# Minibinder design against a YceI family protein from Bacteroidota

Target sequence: MPTFSTKECAWAHVSITVLGRTIVGLRGFEFKKTIEKEHLYAAGDKPIDIQSGNQKFEGNLKLLKFEVDMLNDAAVNSNYADILEVPHDLIVITCDYKKKDNDPTRTITVSGVAFTELTMTMEQNAKMTEVTLPLLAMNIEYKN

Starting binder: SEELYEFMERAYERVVELKKEGKREEFEELVEEIREVFKEFGLEDSLMLRAFIDNIRFKFESN

Structure prediction before any mutation:
């Protein structure tokens, strides 16, 4: 599966919702599905099939600092220490996007999301802080 | 734009300060300032503005 990212979409047409809240300080994202593939052989030296192995679902969100603060607030309000400690069963990311103004809206649903790292870097005199939240997911679904 | 994102960061920091001090009237004035700034970027009727206002209002009113 190809990697899906903001590089190929008009930014003005992307909407991401996390925990039922629309992310407005979104700087970027990436969602990636990988399926291991292997040739199957029988008699002879040419393959008779291609078999699928484990699937992996991963990605990241690039957010303004205040968006990370609000995600952590949501986690604390649910009695978790921070967004990393929220069980993956509780987190769904919905991404609605268009490539062009007149295209139909497409939806990507990333379900069973676990954020894996939280790194806050403060630079003296920085006007804006971007935080990358890497994630793993149980599934990624596309709707045409 | 980078300018709007910088404004949103500063506005959020102000919301945190106003919540800490319980200054509801000043919070409502900030909400109106936010609407005016988004209007300058042509975003007065946008989902982005509505979502941002909803988010900061929730932040201000939470415990």
């Amino acid at each position: 599966m190809p990697t899906f990212s903001t590089k190929e979409c008009a930014w003005a047409h992307v909407s991401i919702t996390v925990l039922g809240r629309t992310i407005v300080g979104l700087r970027g994202f990436e969602f990636k599905k990988t399926i291991e593939k292997e040739h199957l052989y029988a008699a002879g030296d040419k393959p008779i099939d291609i078999q699928s192995g484990n699937q992996k679902f991963e990605g990241n969100l690039k957010l303004l600092k205040f968006e990370v603060d609000m995600l952590n607030d949501a986690a604390v309000n649910s009695n978790y220490a921070d967004i990393l400690e929220v069980p993956h069963d509780l987190i769904v990311i919905t991404c609605d996007y268009k490539k062009k103004d007149n295209d139909p809206t497409r939806t990507i649903t990333v379900s069973g999301v676990a954020f894996t790292e939280l790194t806050m870097t403060m630079e003296q005199n920085a006007k804006m802080t971007e935080v990358t939240l890497p994630l793993l997911a149980m599934n990624i679904e596309y709707k045409n | 734009s980078e300018e709007l994102y910088e404004f949103m960061e500063r506005a959020y920091e102000r919301v945190v300060e106003l919540k800490k001090e319980g200054k509801r009237e000043e919070f409502e004035e900030l909400v109106e300032e936010i609407r005016e700034v988004f209007k300058e970027f042509g975003l007065e009727d946008s989902l982005m503005l509505r979502a941002f206002i909803d988010n900061i209002r929730f932040k201000f009113e939470s415990n």

All structures and outcomes here were computed rather than measured, with each edit judged by its predicted effect on the interface.

Mutant 1. Tyr5Gln replaced a ring on binder helix 1 that hydrogen-bonded to the target's Leu26 backbone and rested against Arg27, Leu64 and Met128. It underperformed the baseline, the best design so far, in silico. No reliable complex emerged, perhaps because glutamine lacks tyrosine's reach and broad packing face.

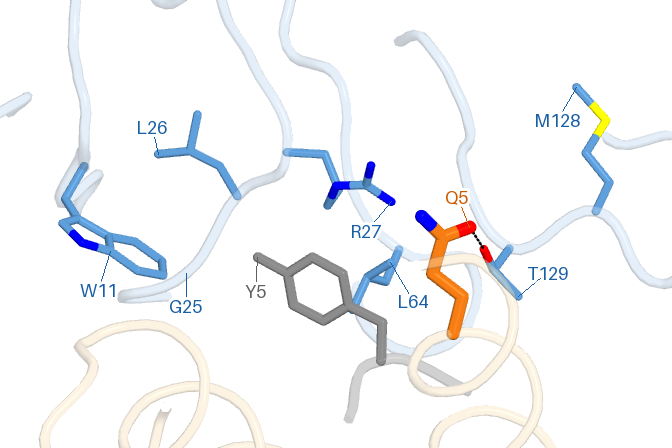
Tyr5Gln near target Leu26, Arg27, Leu64 and Met128, with the old side chain gray, the new one orange and target residues blue. These views use one predicted model apiece and draw its polar contacts as dashes; only those that persist from model to model count as bonds in the text.

Mutant 2. Asp45Asn removed the charge from a binder loop residue with no persistent target contact. The edit was predicted to be neutral and was not kept. Asparagine also stayed clear of the target, which probably explains the indifference.

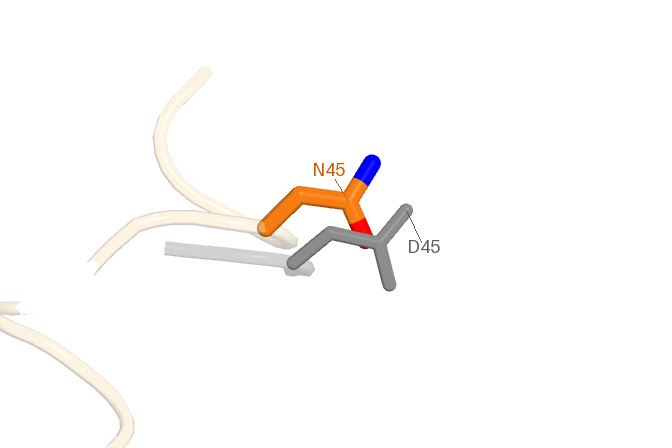
Asp45Asn, with no target residue close enough to draw.

Mutant 3. Asn55Tyr enlarged a helix 3 residue that hydrogen-bonded to the target's Thr22 backbone and lay against Met70. The prediction was that this would be damaging. The binding mode became uncertain, suggesting that a bulky ring could not replace the small amide's backbone bond.

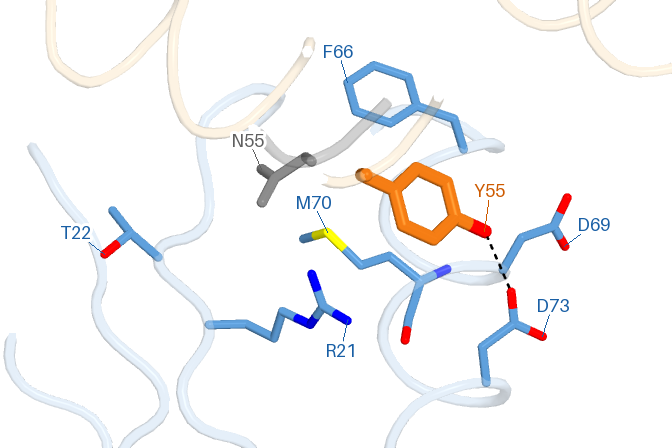
Asn55Tyr near target Thr22 and Met70.

Mutant 4. Glu9Asp was paired with Asn55Asp. On helix 1, Glu9 had touched target Leu64 and Phe66 and hydrogen-bonded to the Lys65 backbone, while Asn55 engaged Thr22 and Met70. The pair underperformed badly in silico and gave no dependable pose. Shorter reach at position 9 or the loss of a hydrogen-bond donor at 55 could be responsible.

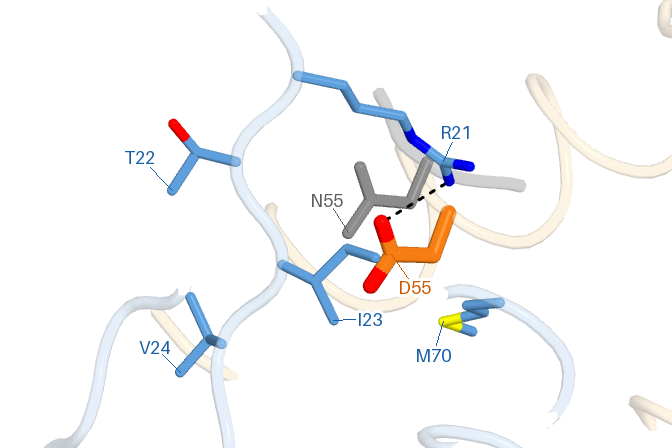
Asn55Asp near target Arg21, Thr22 and Met70.

Mutant 5. Met48Leu and Ala51Ser changed helix 3 where it met a target strand, Met48 at Val24 and Ala51 at Thr22. This mutant outperformed the baseline by a wide margin in silico and replaced it. Leu48 still touched Val24, while Ser51 hydrogen-bonded to the Thr22 backbone and also reached Val24. The binder shifted, forming hydrogen bonds from Tyr12 to target Asp73 and from the Asp54 backbone to target Arg21. Tyr5 traded its Leu26 backbone bond for one to Gly25 and left Arg27, and Phe52 left Val24. A small hydroxyl plausibly suits exposed strand backbone, but neither edit was tested alone.

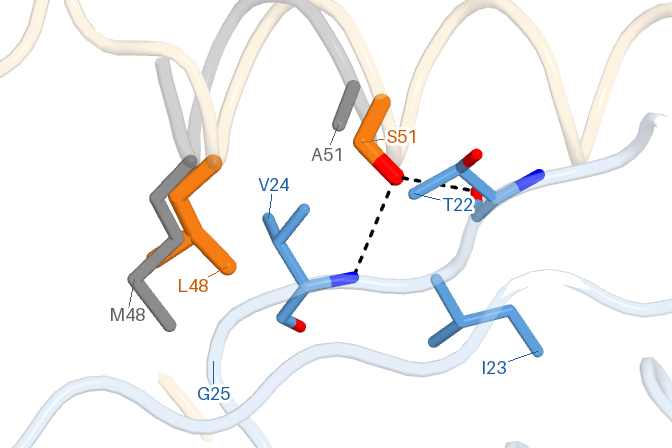
Met48Leu and Ala51Ser near target Thr22 and Val24.

Mutant 6. Phe58Glu and Lys59His altered the far end of helix 3. Phe58 had rested against target Arg21, Asp73 and Asn77, and Lys59 had formed a salt bridge with Asp73. Together they were predicted to be damaging. Glu58 formed a salt bridge with Arg21, His59 still touched Asp73, and both His59 and binder Ser62 hydrogen-bonded to Asn77. These gains apparently did not offset losing the phenyl ring, the Asp73 salt bridge and more distant contacts, including those of Tyr12 and Phe52 with target Phe66.

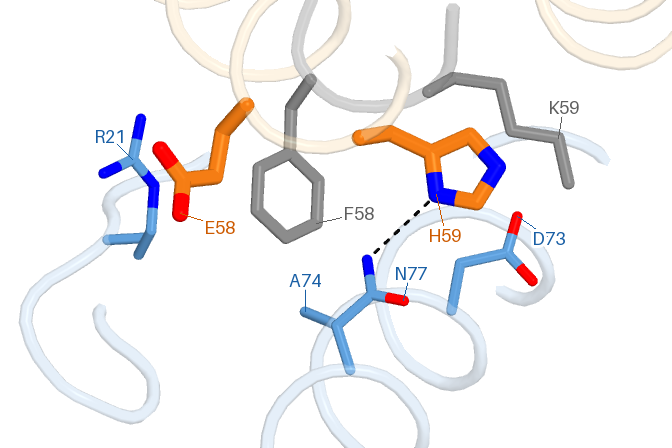
Phe58Glu and Lys59His near target Arg21, Asp73 and Asn77.

Mutant 7. Asp54Tyr replaced a helix 3 residue that held target Arg21 through a salt bridge and a backbone hydrogen bond. It was predicted to be severely damaging. The binder could not be placed reliably, probably because a large neutral ring cannot supply the charge pairing.

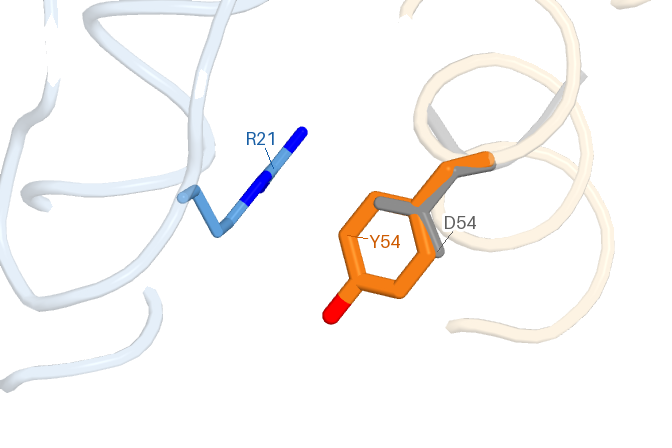
Asp54Tyr near target Arg21.

Mutant 8. Phe52His changed a helix 3 ring nestled against target Phe66 and Met70. In silico, the mutant underperformed by a large margin. No convincing complex formed, consistent with a smaller, polar ring being a poor partner for this hydrophobic patch.

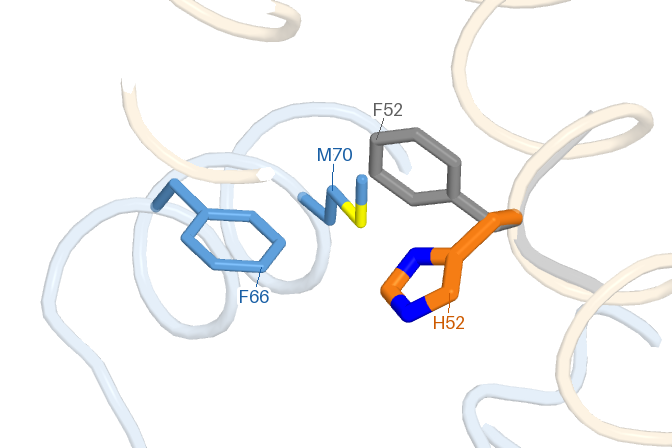
Phe52His, overlaid on the baseline pose, near target Phe66 and Met70.

Mutant 9. Glu2Asp shortened an acid at the start of helix 1 that formed a salt bridge with target Arg27 and touched Met128. The edit was predicted to be advantageous and entered the baseline. Aspartate kept both interactions, so the contacts do not explain the gain, though a shorter side chain might pay less for being held still.

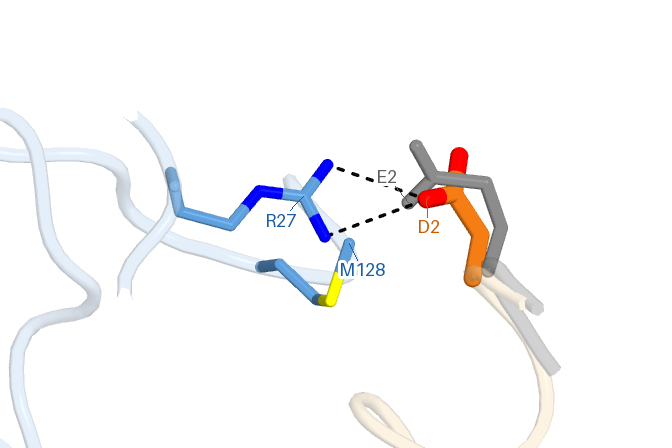
Glu2Asp near target Arg27 and Met128.

Mutant 10. Asp2Gln came with Phe58His. Asp2 had engaged target Arg27 and Met128, and Phe58 had covered Arg21, Asp73 and Asn77. The combination heavily underperformed the baseline in silico. Neutral Gln2 kept Met128 but lost the salt bridge, and His58 lost only Asp73. Either loss may have mattered.

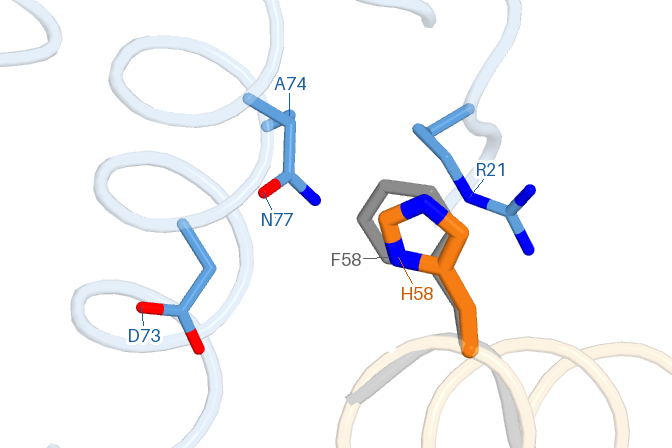
Phe58His near target Arg21, Asp73 and Asn77.

Mutant 11. Tyr5Gln was combined with Leu43Glu. Tyr5 now hydrogen-bonded to the target's Gly25 backbone and touched Leu64, whereas Leu43, in a binder loop, had no lasting target contact. The predicted damage was large, and the pose was unresolved. Losing tyrosine was a likely cause, given mutant 1, though the added charge might also have disturbed the binder's fold.

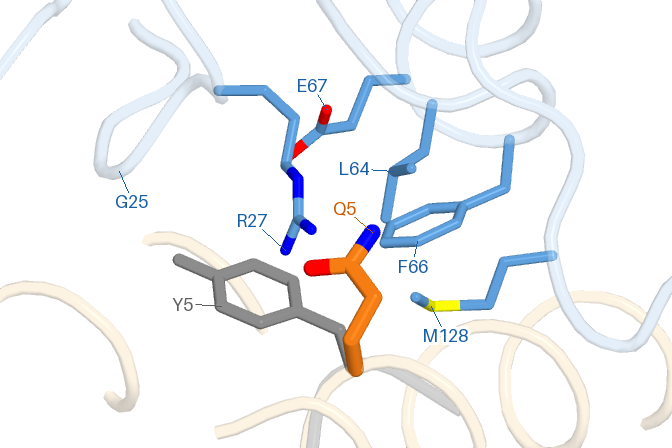
Tyr5Gln, overlaid on the baseline pose, near target Gly25 and Leu64.

Mutant 12. Leu47Lys put a charge on helix 3 where leucine had leaned on target Val24. It underperformed markedly in silico. Lys47 left Val24 and hydrogen-bonded to target Ser15. Binder Tyr5 returned to Leu26 and Arg27, and the Tyr12–Asp73 and Ser51–Thr22 binder–target bonds disappeared. Nonpolar contact with Val24 thus seemed to help hold the arrangement reached in mutant 5.

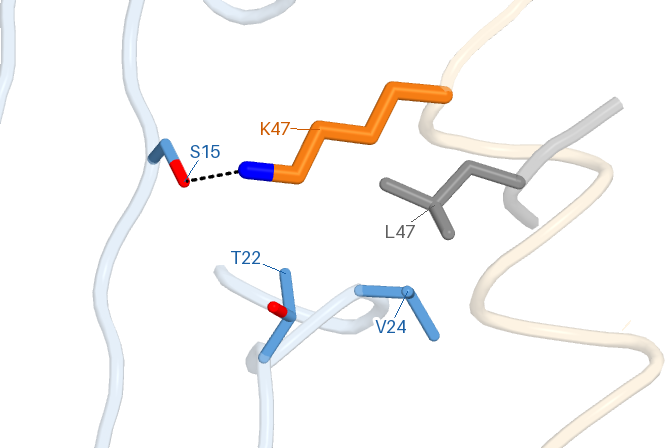
Leu47Lys near target Ser15, Thr22 and Val24.

Mutant 13. Leu43Glu and Leu47Lys charged two leucines, of which only Leu47 had steadily touched the target, at Val24. This was predicted to be highly damaging. Neither new residue made a persistent target contact. Since Leu47Lys alone had also fared badly, it may account for the result.

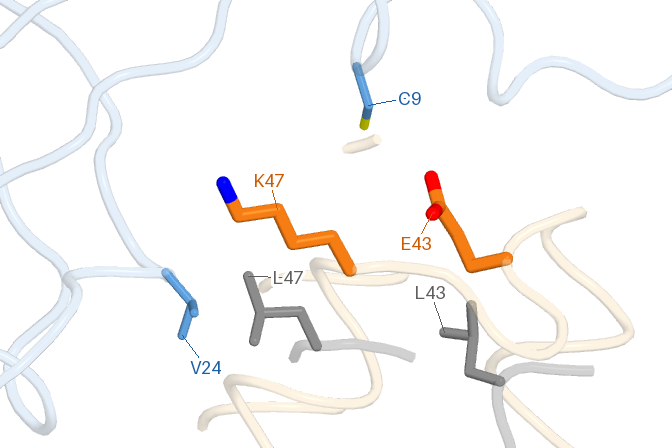
Leu43Glu and Leu47Lys, with target Cys9 and Val24.

Mutant 14. Leu47Asn and Ser51Gln changed two residues that touched target Val24, with Ser51 also bonded to the Thr22 backbone. The mutant greatly underperformed in silico, without a trustworthy pose. Asparagine may have been too polar for Val24, or glutamine too long to sit against the strand.

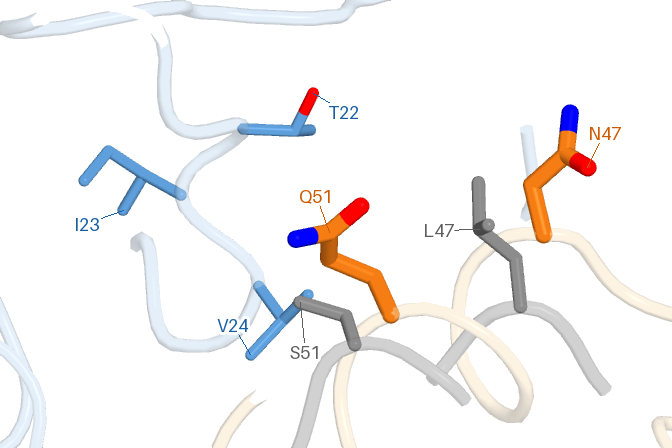
Leu47Asn and Ser51Gln near target Thr22 and Val24.

Mutant 15. Met8Phe and Tyr12Phe altered two helix 1 residues that touched target Phe66. Tyr12 also lay against Asp69 and Met70 and hydrogen-bonded to Asp73. The prediction was severe damage, with no well-defined complex. Crowding at position 8 and loss of the hydroxyl at 12 were both plausible causes.

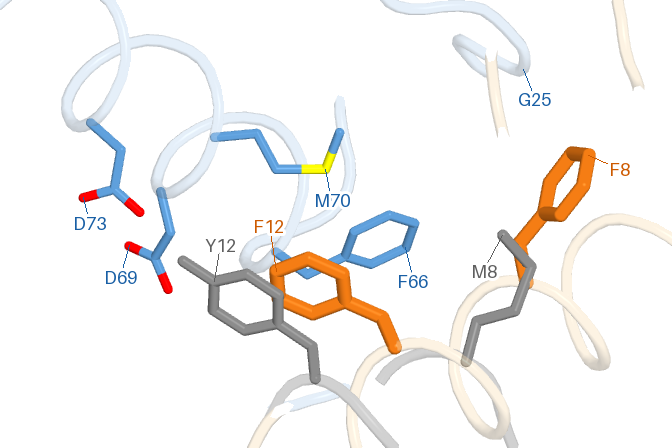
Met8Phe and Tyr12Phe near target Phe66, Met70 and Asp73.

Mutant 16. Asp2Pro and Asp54Leu replaced the acids paired with target Arg27 and Arg21, respectively. The double mutant underperformed sharply in silico. Its placement was uncertain, probably because neither replacement can form a salt bridge, although their separate effects were unknown.

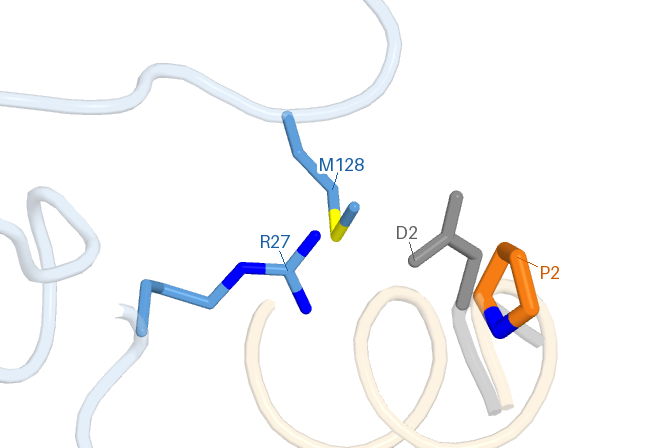
Asp2Pro, overlaid on the baseline pose, near target Arg27 and Met128.

Mutant 17. Glu61Asp shortened a helix 3 residue that had no regular contact with the target. Predicted to be tolerated with no clear gain, it was not carried forward. Asp61 likewise stayed off the interface, so its length probably mattered little.

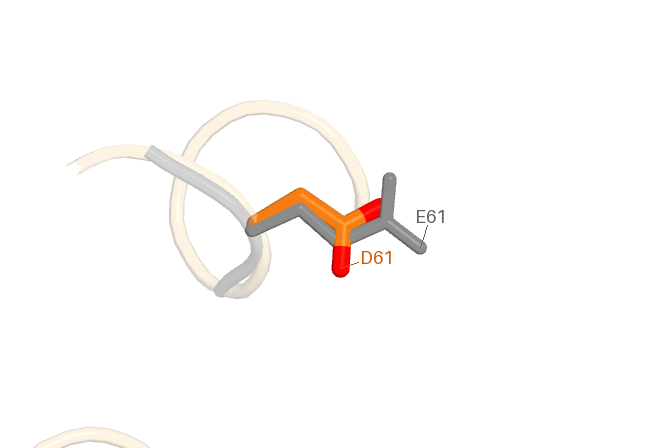
Glu61Asp, with no target residue close enough to draw.

Mutant 18. Tyr5Gln, on its own, again removed the ring that bonded to the target's Gly25 backbone and touched Leu64. It was predicted to be strongly damaging, and no reliable pose was found. Tyrosine therefore appeared important in both the original and the shifted arrangement, and its loss could suffice to explain mutant 11.

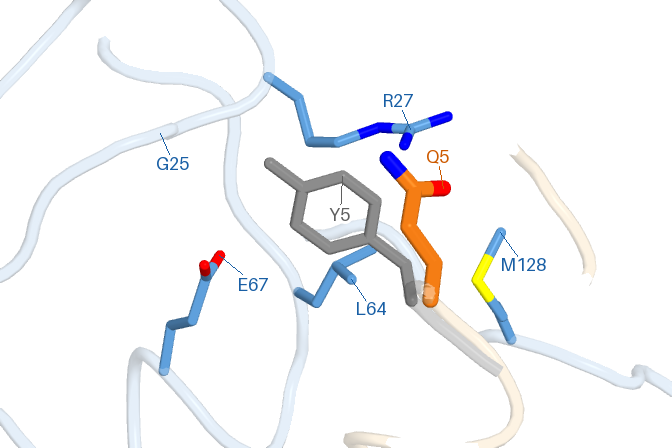
Tyr5Gln, overlaid on the baseline pose, near target Gly25 and Leu64.

The best design was mutant 9, carrying Glu2Asp, Met48Leu and Ala51Ser. It far outperformed the starting binder in silico and had a confidently predicted interface.

Final binder: SDELYEFMERAYERVVELKKEGKREEFEELVEEIREVFKEFGLEDSLLLRSFIDNIRFKFESN

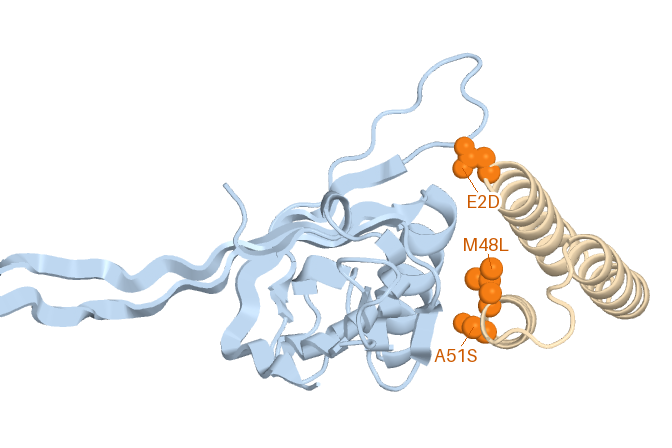
The final complex, with the target pale blue, the binder pale orange and side chains that differ from the start as orange spheres.

The predictions favored a binder that used helices 1 and 3 to cover two hydrophobic patches. Binder Met8, Glu9, Tyr12 and Phe52 surrounded target Phe66, with the two rings also reaching Met70, while Leu47 and Leu48 covered target Val24. Single edits supported keeping positions 47 and 52 nonpolar.

Beside these patches, the predictions favored hydrogen bonds to the target backbone, from Tyr5 to Gly25 and from the small polar Ser51 and Asn55 to Thr22. Opposite charges lined the rim: binder Asp2 and Asp54 paired with target Arg27 and Arg21, and Lys59 with target Asp73, which also bonded to Tyr12 and touched Phe58. The preferences at positions 8, 9, 12, 48, 51, 58 and 59 rested only on paired edits and were less certain.

The predictions argued against removing the Tyr5 ring, placing bulky aromatics at 54 or 55, or giving up salt bridges or hydrophobic packing for new polar contacts. Conservative edits away from the interface, at 45 and 61, made little difference.